User: The target is a DUF3168 domain-containing protein from Pseudomonadota.

Target sequence: MSYAAAAALQMAVFRRLSTAPALAGVAVHDALPPSPPGLFVLIGPEEVRDASDQSGEGADHRLVISVISDAEGFLAAKTVSVAISDLLAGPMPTLSRGRLVRLSFDRAVARRIGEGAVRRIDLTFRARIEL

Starting nanobody: QVQLVESGGGLVQAGGSLRLSCAASGFTLSTSYMAWYRQAPGKEREWVAAISWSGGSKRYADSVKGRFTISRDNAKNTVYLQMNSLKPEDTAVYYCNVFTLGYDPLDDKYWGQGTQVTVSA

Here is the predicted structure of the unmutated complex.
Amino acid sequence: MSYAAAAALQMAVFRRLSTAPALAGVAVHDALPPSPPGLFVLIGPEEVRDASDQSGEGADHRLVISVISDAEGFLAAKTVSVAISDLLAGPMPTLSRGRLVRLSFDRAVARRIGEGAVRRIDLTFRARIEL
Amino acid sequence: QVQLVESGGGLVQAGGSLRLSCAASGFTLSTSYMAWYRQAPGKEREWVAAISWSGGSKRYADSVKGRFTISRDNAKNTVYLQMNSLKPEDTAVYYCNVFTLGYDPLDDKYWGQGTQVTVSA
């Protein structure tokens, strides 16, 4: 089942980010909380595509992680984004299901939204998981 | 379902003050950016002020900066616009609008019916 490791990937990413000293004091959420602080990380949508081959079952995952800030300017959000990128470039986490073969940064998109009241950076990561 | 109801408009002399309210129902305001817009007859709707979900960021159009103050009371699900030193050019229908922080944004599809502000010379 190509989707079988989706929860395992999300949990591993959540744990890595929420326990990292580099992100101390920055809230990390996997769903929008009722009263978010002025700077936070939201682990967002995931797209999974079957990528099974002759060797066995596998999937390609695309995961979006967003940094959302109401500070003036992008520095606060960019600082957090760099920390996320560095943390996910480190050693591959062990998954509860499947084997993470590759986890790499794909792109970042920075936007001013809310008539300039909100800064948002969407980081896209790609993962290959073999089952 | 989201509903936005503006109130507090009226007729006022130039130099006077009004306080507009935008009462929201059907969603949690503390996860939403809120903004005020206005539209004078024959003109396009223009942005006036905005406030972030936490209240930590407030923005104003240059034409109202220093005269208008946006605030929010998340316990009452209400956003306010305090308008001081009003000028005839502030005459318009004032609307509030809501946007969310999630991945399914409520762009401009939630508008109230507006409240009329008329500033006489």

Reply: All structures and outcomes here are a model's predictions, plausible but unverified by measurement.

User: What's the binding outcome of Tyr103Gly in the nanobody?

Reply: A predicted reduction. In the CDR3 loop, Tyr103 lies against target Leu42, Gly44, Pro45 and Ser66, hydrogen-bonding to Ser66 and the Leu42 backbone. Glycine has no side chain to do this, though the mutant cannot be placed reliably enough to show what is lost. The starting nanobody remains the working design.

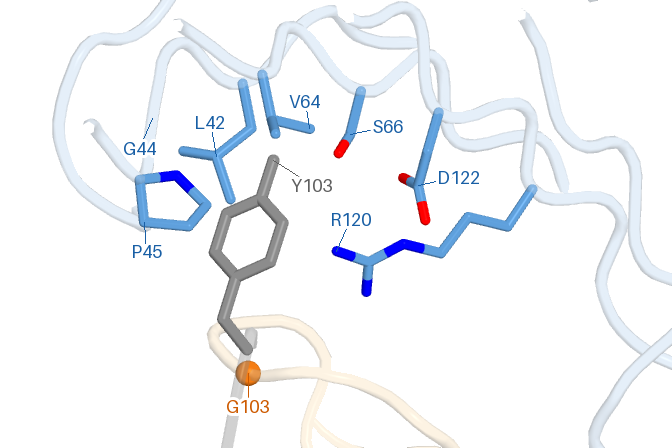
Tyr103Gly near target Leu42, Pro45 and Ser66, with the old side chain gray, the new one orange and target residues blue. These views use one predicted model apiece and draw its polar contacts as dashes; only those that persist from model to model count as bonds in the text.

User: Might Ser30Phe + Tyr33Ser + Trp53Tyr + Gly102Gln bind more poorly?

Reply: No; it should bind better, and it becomes the working design. In CDR2, Tyr53 keeps tryptophan's hydrophobic contacts with target Phe40, Ile68 and Val118, while its backbone hydrogen-bond partners shift from Pro36 and Pro37 to Gly38, Ser69 and Asp70. The other mutations give up hydrogen bonds, although Phe30 rests on target Pro34 and binder Phe99 now meets target Gly114 and Glu115. No single mutation can be credited.

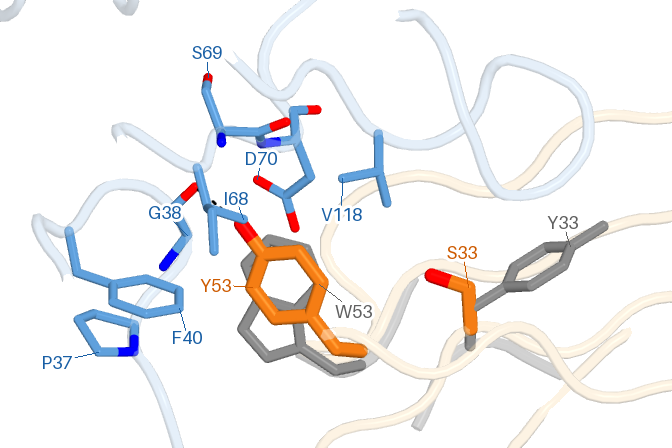
Trp53Tyr + Tyr33Ser with target Gly38, Phe40, Ile68 and Asp70.

User: With Ser52Gly + Tyr53His, does the binder become less sticky?

Reply: No, it is predicted to be about equally sticky, so the working design stays. Gly52 loses serine's hydrogen bond to target Asp70, but the CDR2 backbone forms new ones there, perhaps compensating. His53 gives up target Ile68 yet still offers a ring that bonds to the target backbone.

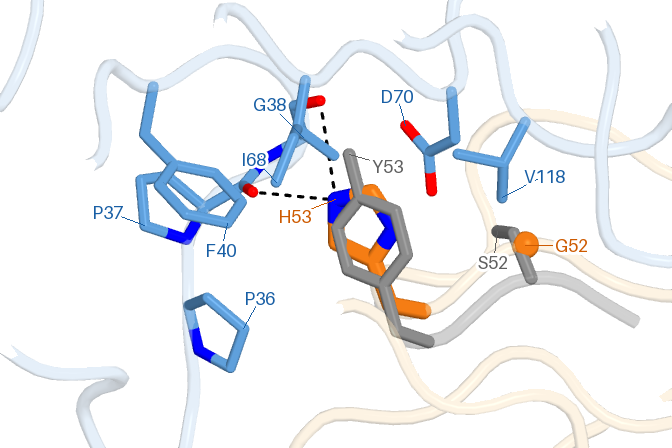
Tyr53His + Ser52Gly with target Pro37, Gly38 and Asp70.

User: Does Ser57Asn bind more tightly or more loosely than the working design?

Reply: More tightly, by prediction, and it is carried forward. Ser57 in CDR2 simply rests against target Ala117. Asparagine also reaches target Asp70 and hydrogen-bonds to the backbones of both, suggesting that its longer, polar side chain bridges these two stretches of the target.

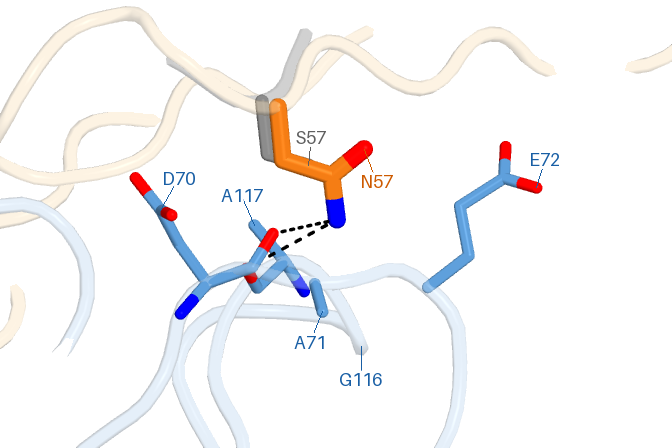
Ser57Asn with target Asp70, Glu72 and Ala117.

User: Does Tyr53Thr + Arg59Ile + Phe99Thr weaken binding?

Reply: Yes, it is expected to, so the mutant is dropped. Of tyrosine's target partners, Thr53 retains only Pro36, probably being too short for the rest. Ile59 loses arginine's hydrogen bond to the target Glu115 backbone, and Thr99 no longer touches that residue. Any of these losses could contribute.

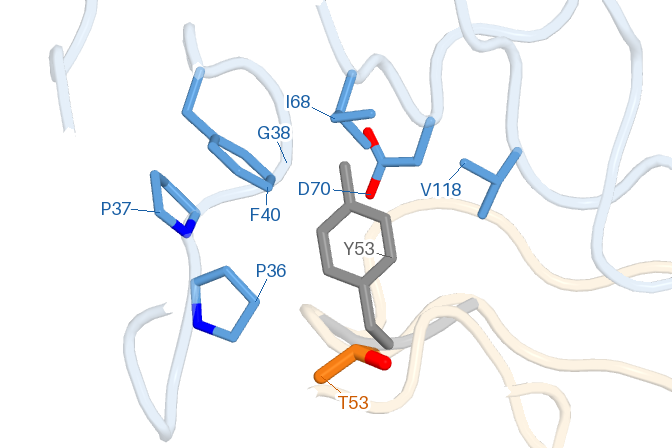
Tyr53Thr with target Pro36, Phe40, Ile68 and Val118.

User: What happens to binding with Ser54Asn + Asn57Ile?

Reply: Predicted binding gets much weaker, and neither mutation is kept. Both original CDR2 residues hydrogen-bond to target Asp70, which isoleucine's side chain cannot do. Disruption there is plausible, but the mutant's position is too uncertain to read new contacts.

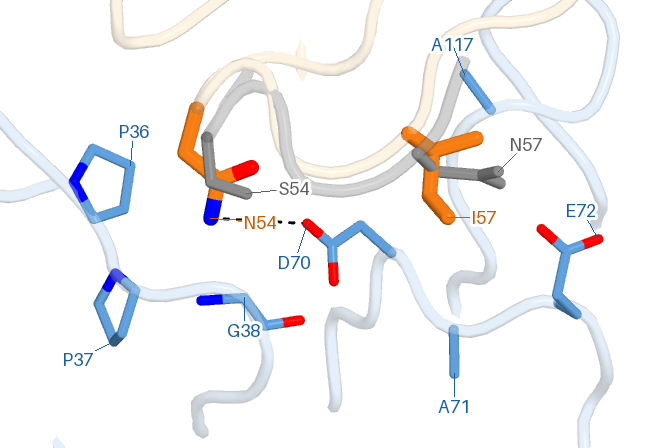
Asn57Ile + Ser54Asn with target Gly38, Asp70 and Ala117.

User: What's the binding outcome of Asn57Met + Arg59His?

Reply: A computed reduction, leaving the working design unchanged. His59 preserves arginine's contacts with target Glu115 and Gly116. Met57 touches target Asp70, Glu72 and Ala117 but lacks asparagine's hydrogen bonds, which seems the likelier cause.

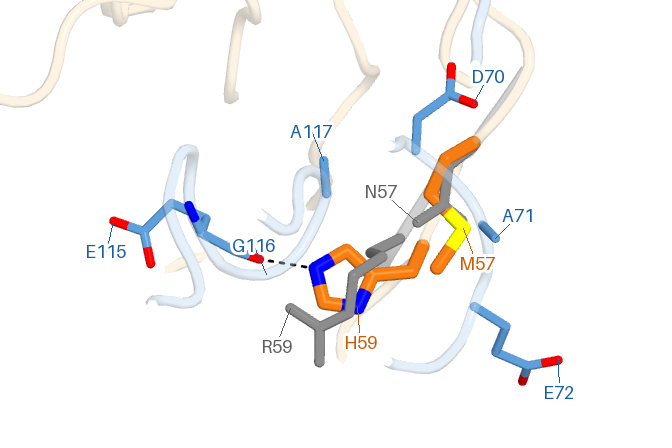
Asn57Met + Arg59His with target Asp70, Glu115 and Ala117.

User: Might Tyr53Ile + Asp104Lys bind more poorly?

Reply: Yes, far poorer binding is expected, and it is set aside. Isoleucine removes the ring and hydroxyl at position 53. In CDR3, Asp104 forms a salt bridge with target Arg111, which lysine might instead repel. These are inferences from the old contacts, since no dependable bound arrangement emerges.

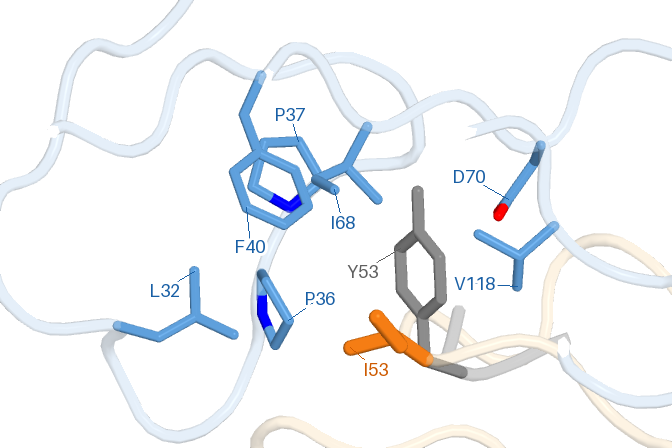
Tyr53Ile with target Pro36, Phe40 and Ile68.

User: With Ile51Val, does the binder become less sticky?

Reply: No, it is modelled as about equally sticky, and Ile51 stays. Either side chain at this CDR2 position only grazes target Ala117, so trimming a carbon presumably changes little at the interface.

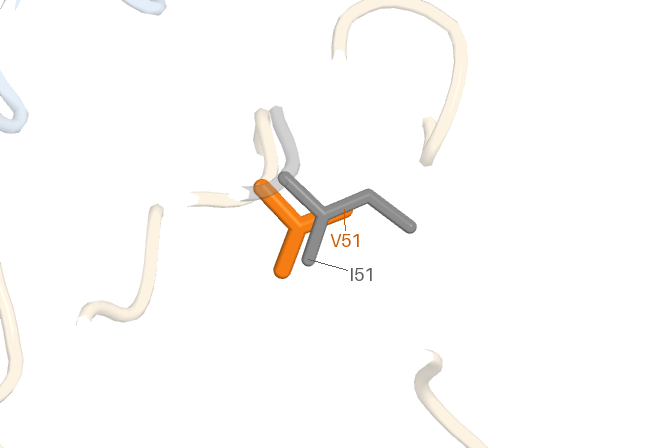
Ile51Val, with no target residue close enough to be drawn.

User: Does Leu101Asn bind more tightly or more loosely than the working design?

Reply: Far more loosely, by prediction, so leucine is retained. Leu101 in CDR3 nestles against target Leu32, Phe40 and Ile68. Asparagine keeps the backbone hydrogen bond to target Arg120 but loses those hydrophobic contacts. Though similar in size, a polar amide apparently suits this oily patch poorly.

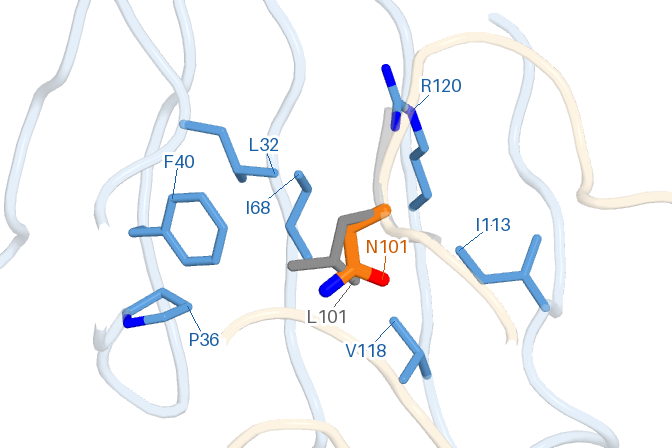
Leu101Asn with target Leu32, Phe40, Ile68 and Arg120.

User: Does Phe30Leu + Ala50Asp + Phe99Glu + Tyr103Arg weaken binding?

Reply: Yes, predicted binding falls sharply, and the mutant is discarded. Binder Phe99 leans on target Gly114 and Glu115, with binder Ala50 close by, so acids at these positions may repel Glu115. Phe30 touches target Pro34, while Tyr103 by now has no consistent partner. Without a trustworthy model of the mutant complex, the cause stays open.

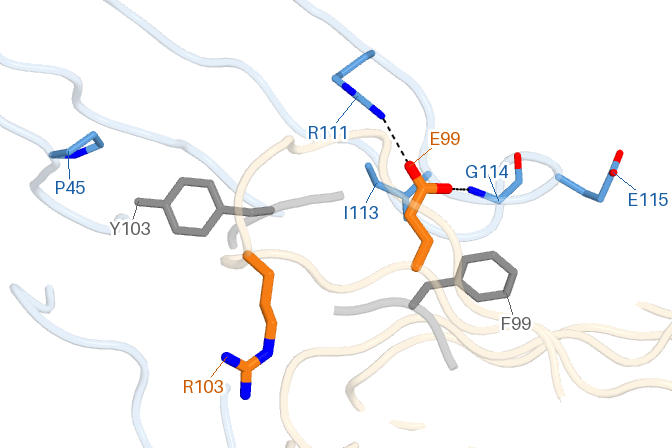
Phe99Glu + Tyr103Arg with target Pro45, Arg111, Gly114 and Glu115.

User: What happens with Tyr53His + Ser54Arg + Phe99Leu + Tyr103Phe?

Reply: Binding is expected to weaken, so the working design stands. His53 loses target Phe40 and Ile68, Arg54 hydrogen-bonds to target Ser35 instead of Asp70, and binder Asn57 also leaves Asp70. Leu99 keeps its partners, and Phe103 gains a broad surface including target Leu42, Pro45 and Val64. That gain apparently cannot offset the CDR2 losses.

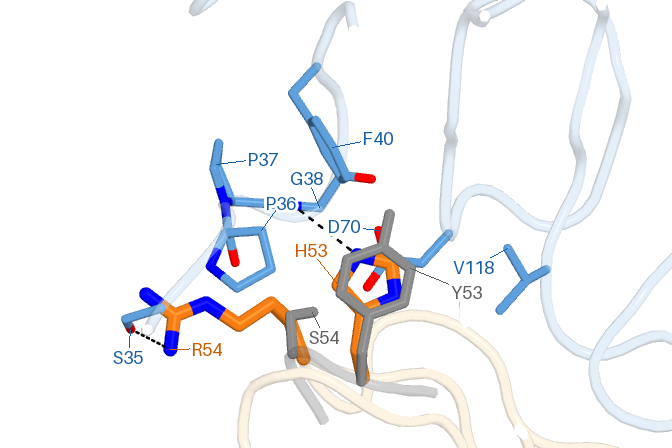
Tyr53His + Ser54Arg with target Ser35, Gly38, Phe40 and Asp70.

User: What's the binding outcome of Ser33Gly + Tyr53Phe?

Reply: A large predicted reduction, and neither mutation is adopted. Phe53 touches the same target residues as tyrosine but, lacking the hydroxyl, makes no hydrogen bonds to the Gly38 and Asp70 backbones. This suggests that a ring alone is insufficient. However, Gly33 also loses faint contact with target Gly114 and Val118, and may loosen the CDR1 loop.

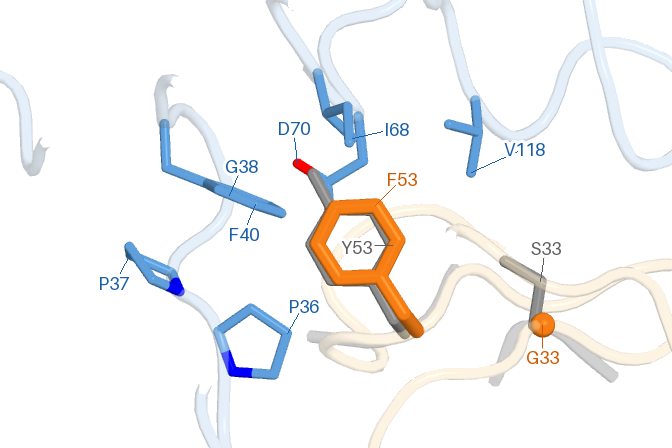
Tyr53Phe + Ser33Gly with target Gly38, Phe40, Asp70 and Val118.

User: Might Phe30Ser + Ser33Ile + Gln102Thr bind more poorly?

Reply: No; it should bind better, and it becomes the working design. Ile33 settles against target Ile113, Gly114 and Val118, a largely nonpolar surface that serine hardly reaches. Ser30 regains its hydrogen bond to the target Pro34 backbone, while Thr102 touches target Leu32 less than glutamine does. The CDR1 changes plausibly help, though neither is tested alone.

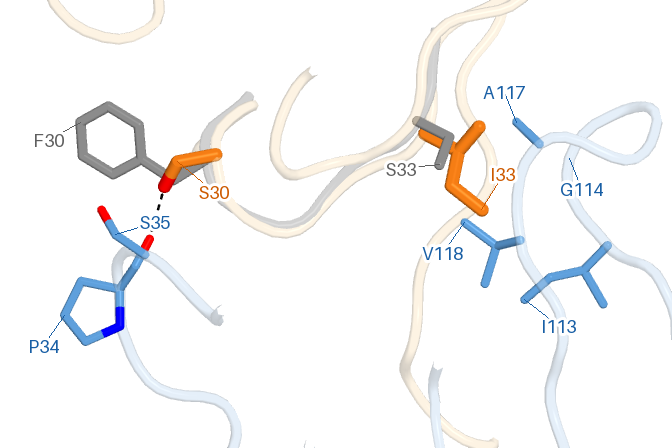
Ser33Ile + Phe30Ser with target Pro34, Ile113, Gly114 and Val118.

User: With Ser52Phe + Phe99Ser, does the binder become less sticky?

Reply: Yes, it is predicted to be far less sticky, and is dropped. Phenylalanine cannot reproduce Ser52's hydrogen bond to target Asp70 and may crowd it, while Ser99 lacks the ring that covers target Gly114 and Glu115. How this mutant would sit is unresolved, so both explanations are tentative.

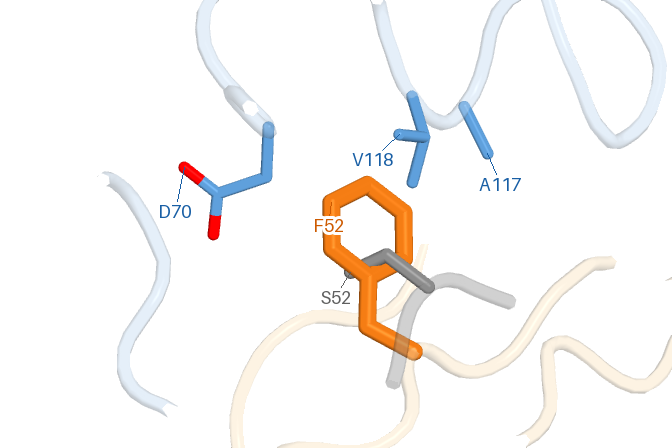
Ser52Phe with target Asp70, Ala117 and Val118.

User: Does Thr31Phe + Tyr53Thr + Arg59Gln + Tyr103Val bind more tightly or more loosely than the working design?

Reply: Much more loosely in the model, so it is not kept. Phe31 reaches target Phe40, but Thr53 only brushes target Pro36 and Val118. Gln59 bonds to target Glu72 instead of Glu115, and Val103 loses tyrosine's current contact with target Arg120. Losing the Tyr53 ring is again a likely contributor.

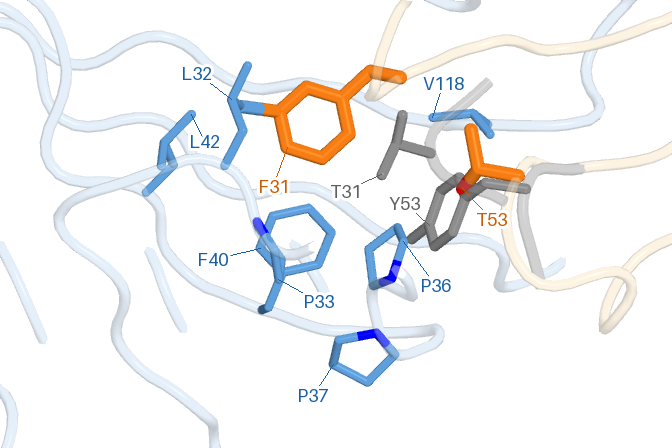
Tyr53Thr + Thr31Phe with target Leu32, Pro36, Phe40 and Val118.

User: Does Ile33Tyr + Phe99Ile + Thr102Gly weaken binding?

Reply: Yes, computed binding weakens greatly, and the working design stays. Tyr33 hydrogen-bonds to the target Gly114 backbone but abandons Ile113 and Val118, and Ile99 finds no stable partner. Gly102 gains a backbone hydrogen bond to target Arg120 as binder Leu101 loses its own. Poorer coverage from target Ile113 to Val118 may explain the drop.

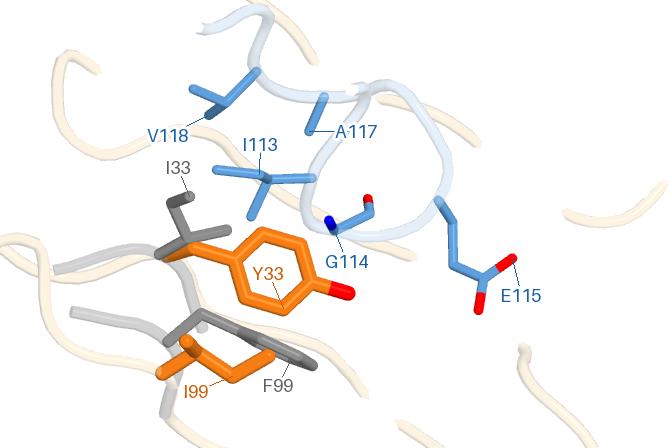
Ile33Tyr + Phe99Ile with target Ile113, Gly114, Glu115 and Val118.

User: What happens to binding with Leu29Ile + Leu101Ile?

Reply: It is predicted to improve, and both mutations are kept. Ile101 preserves leucine's contacts with target Leu32, Phe40, Ile68 and Arg120 and adds Ile113, while binder Thr102 now rests on target Leu32. Isoleucine's branching may fit this patch better. Position 29 in CDR1 has no lasting contact either way, though an indirect effect is possible.

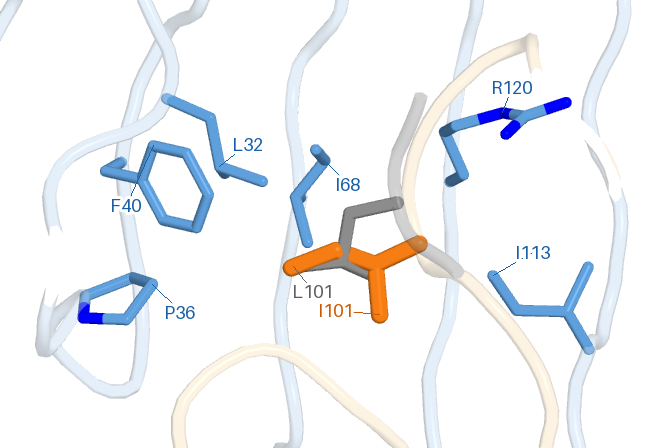
Leu101Ile with target Leu32, Phe40, Ile68 and Ile113.

User: Which design is best overall?

Reply: The one carrying Leu29Ile + Tyr33Ile + Trp53Tyr + Ser57Asn + Leu101Ile + Gly102Thr. It is predicted to bind far better than the starting nanobody, with a confidently modelled interface.

Final sequence: QVQLVESGGGLVQAGGSLRLSCAASGFTISTSIMAWYRQAPGKEREWVAAISYSGGNKRYADSVKGRFTISRDNAKNTVYLQMNSLKPEDTAVYYCNVFTITYDPLDDKYWGQGTQVTVSA

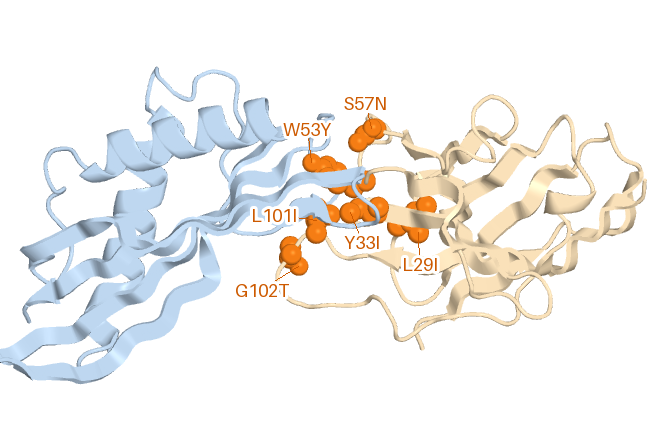
The final complex, target pale blue and binder pale orange, with side chains that differ from the start as orange spheres.

User: What does this target want from a binder?

Reply: The predictions favor hydrophobic cover for target Leu32, Phe40, Ile68, Ile113 and Val118, bordered by hydrogen bonds. In the binder, that means isoleucine or leucine at 101, isoleucine at 33, and a hydrogen-bonding ring such as tyrosine at 53. Around target Asp70, they favor the binder's compact, polar Ser52, Ser54 and Asn57. Binder Phe99, Arg59 and framework Tyr37 and Trp47 engage target Glu115, while binder Ser30 bonds to target Pro34. Positions 57 and 101 have support from single mutations; the other preferences rest on combined mutations or contacts alone.

The predictions argue against a polar side chain like asparagine at 101 and, less directly, against removing the ring or its hydrogen bonding at 53, adding bulk at 52 or 54, making 57 nonpolar, or making 99 small or acidic.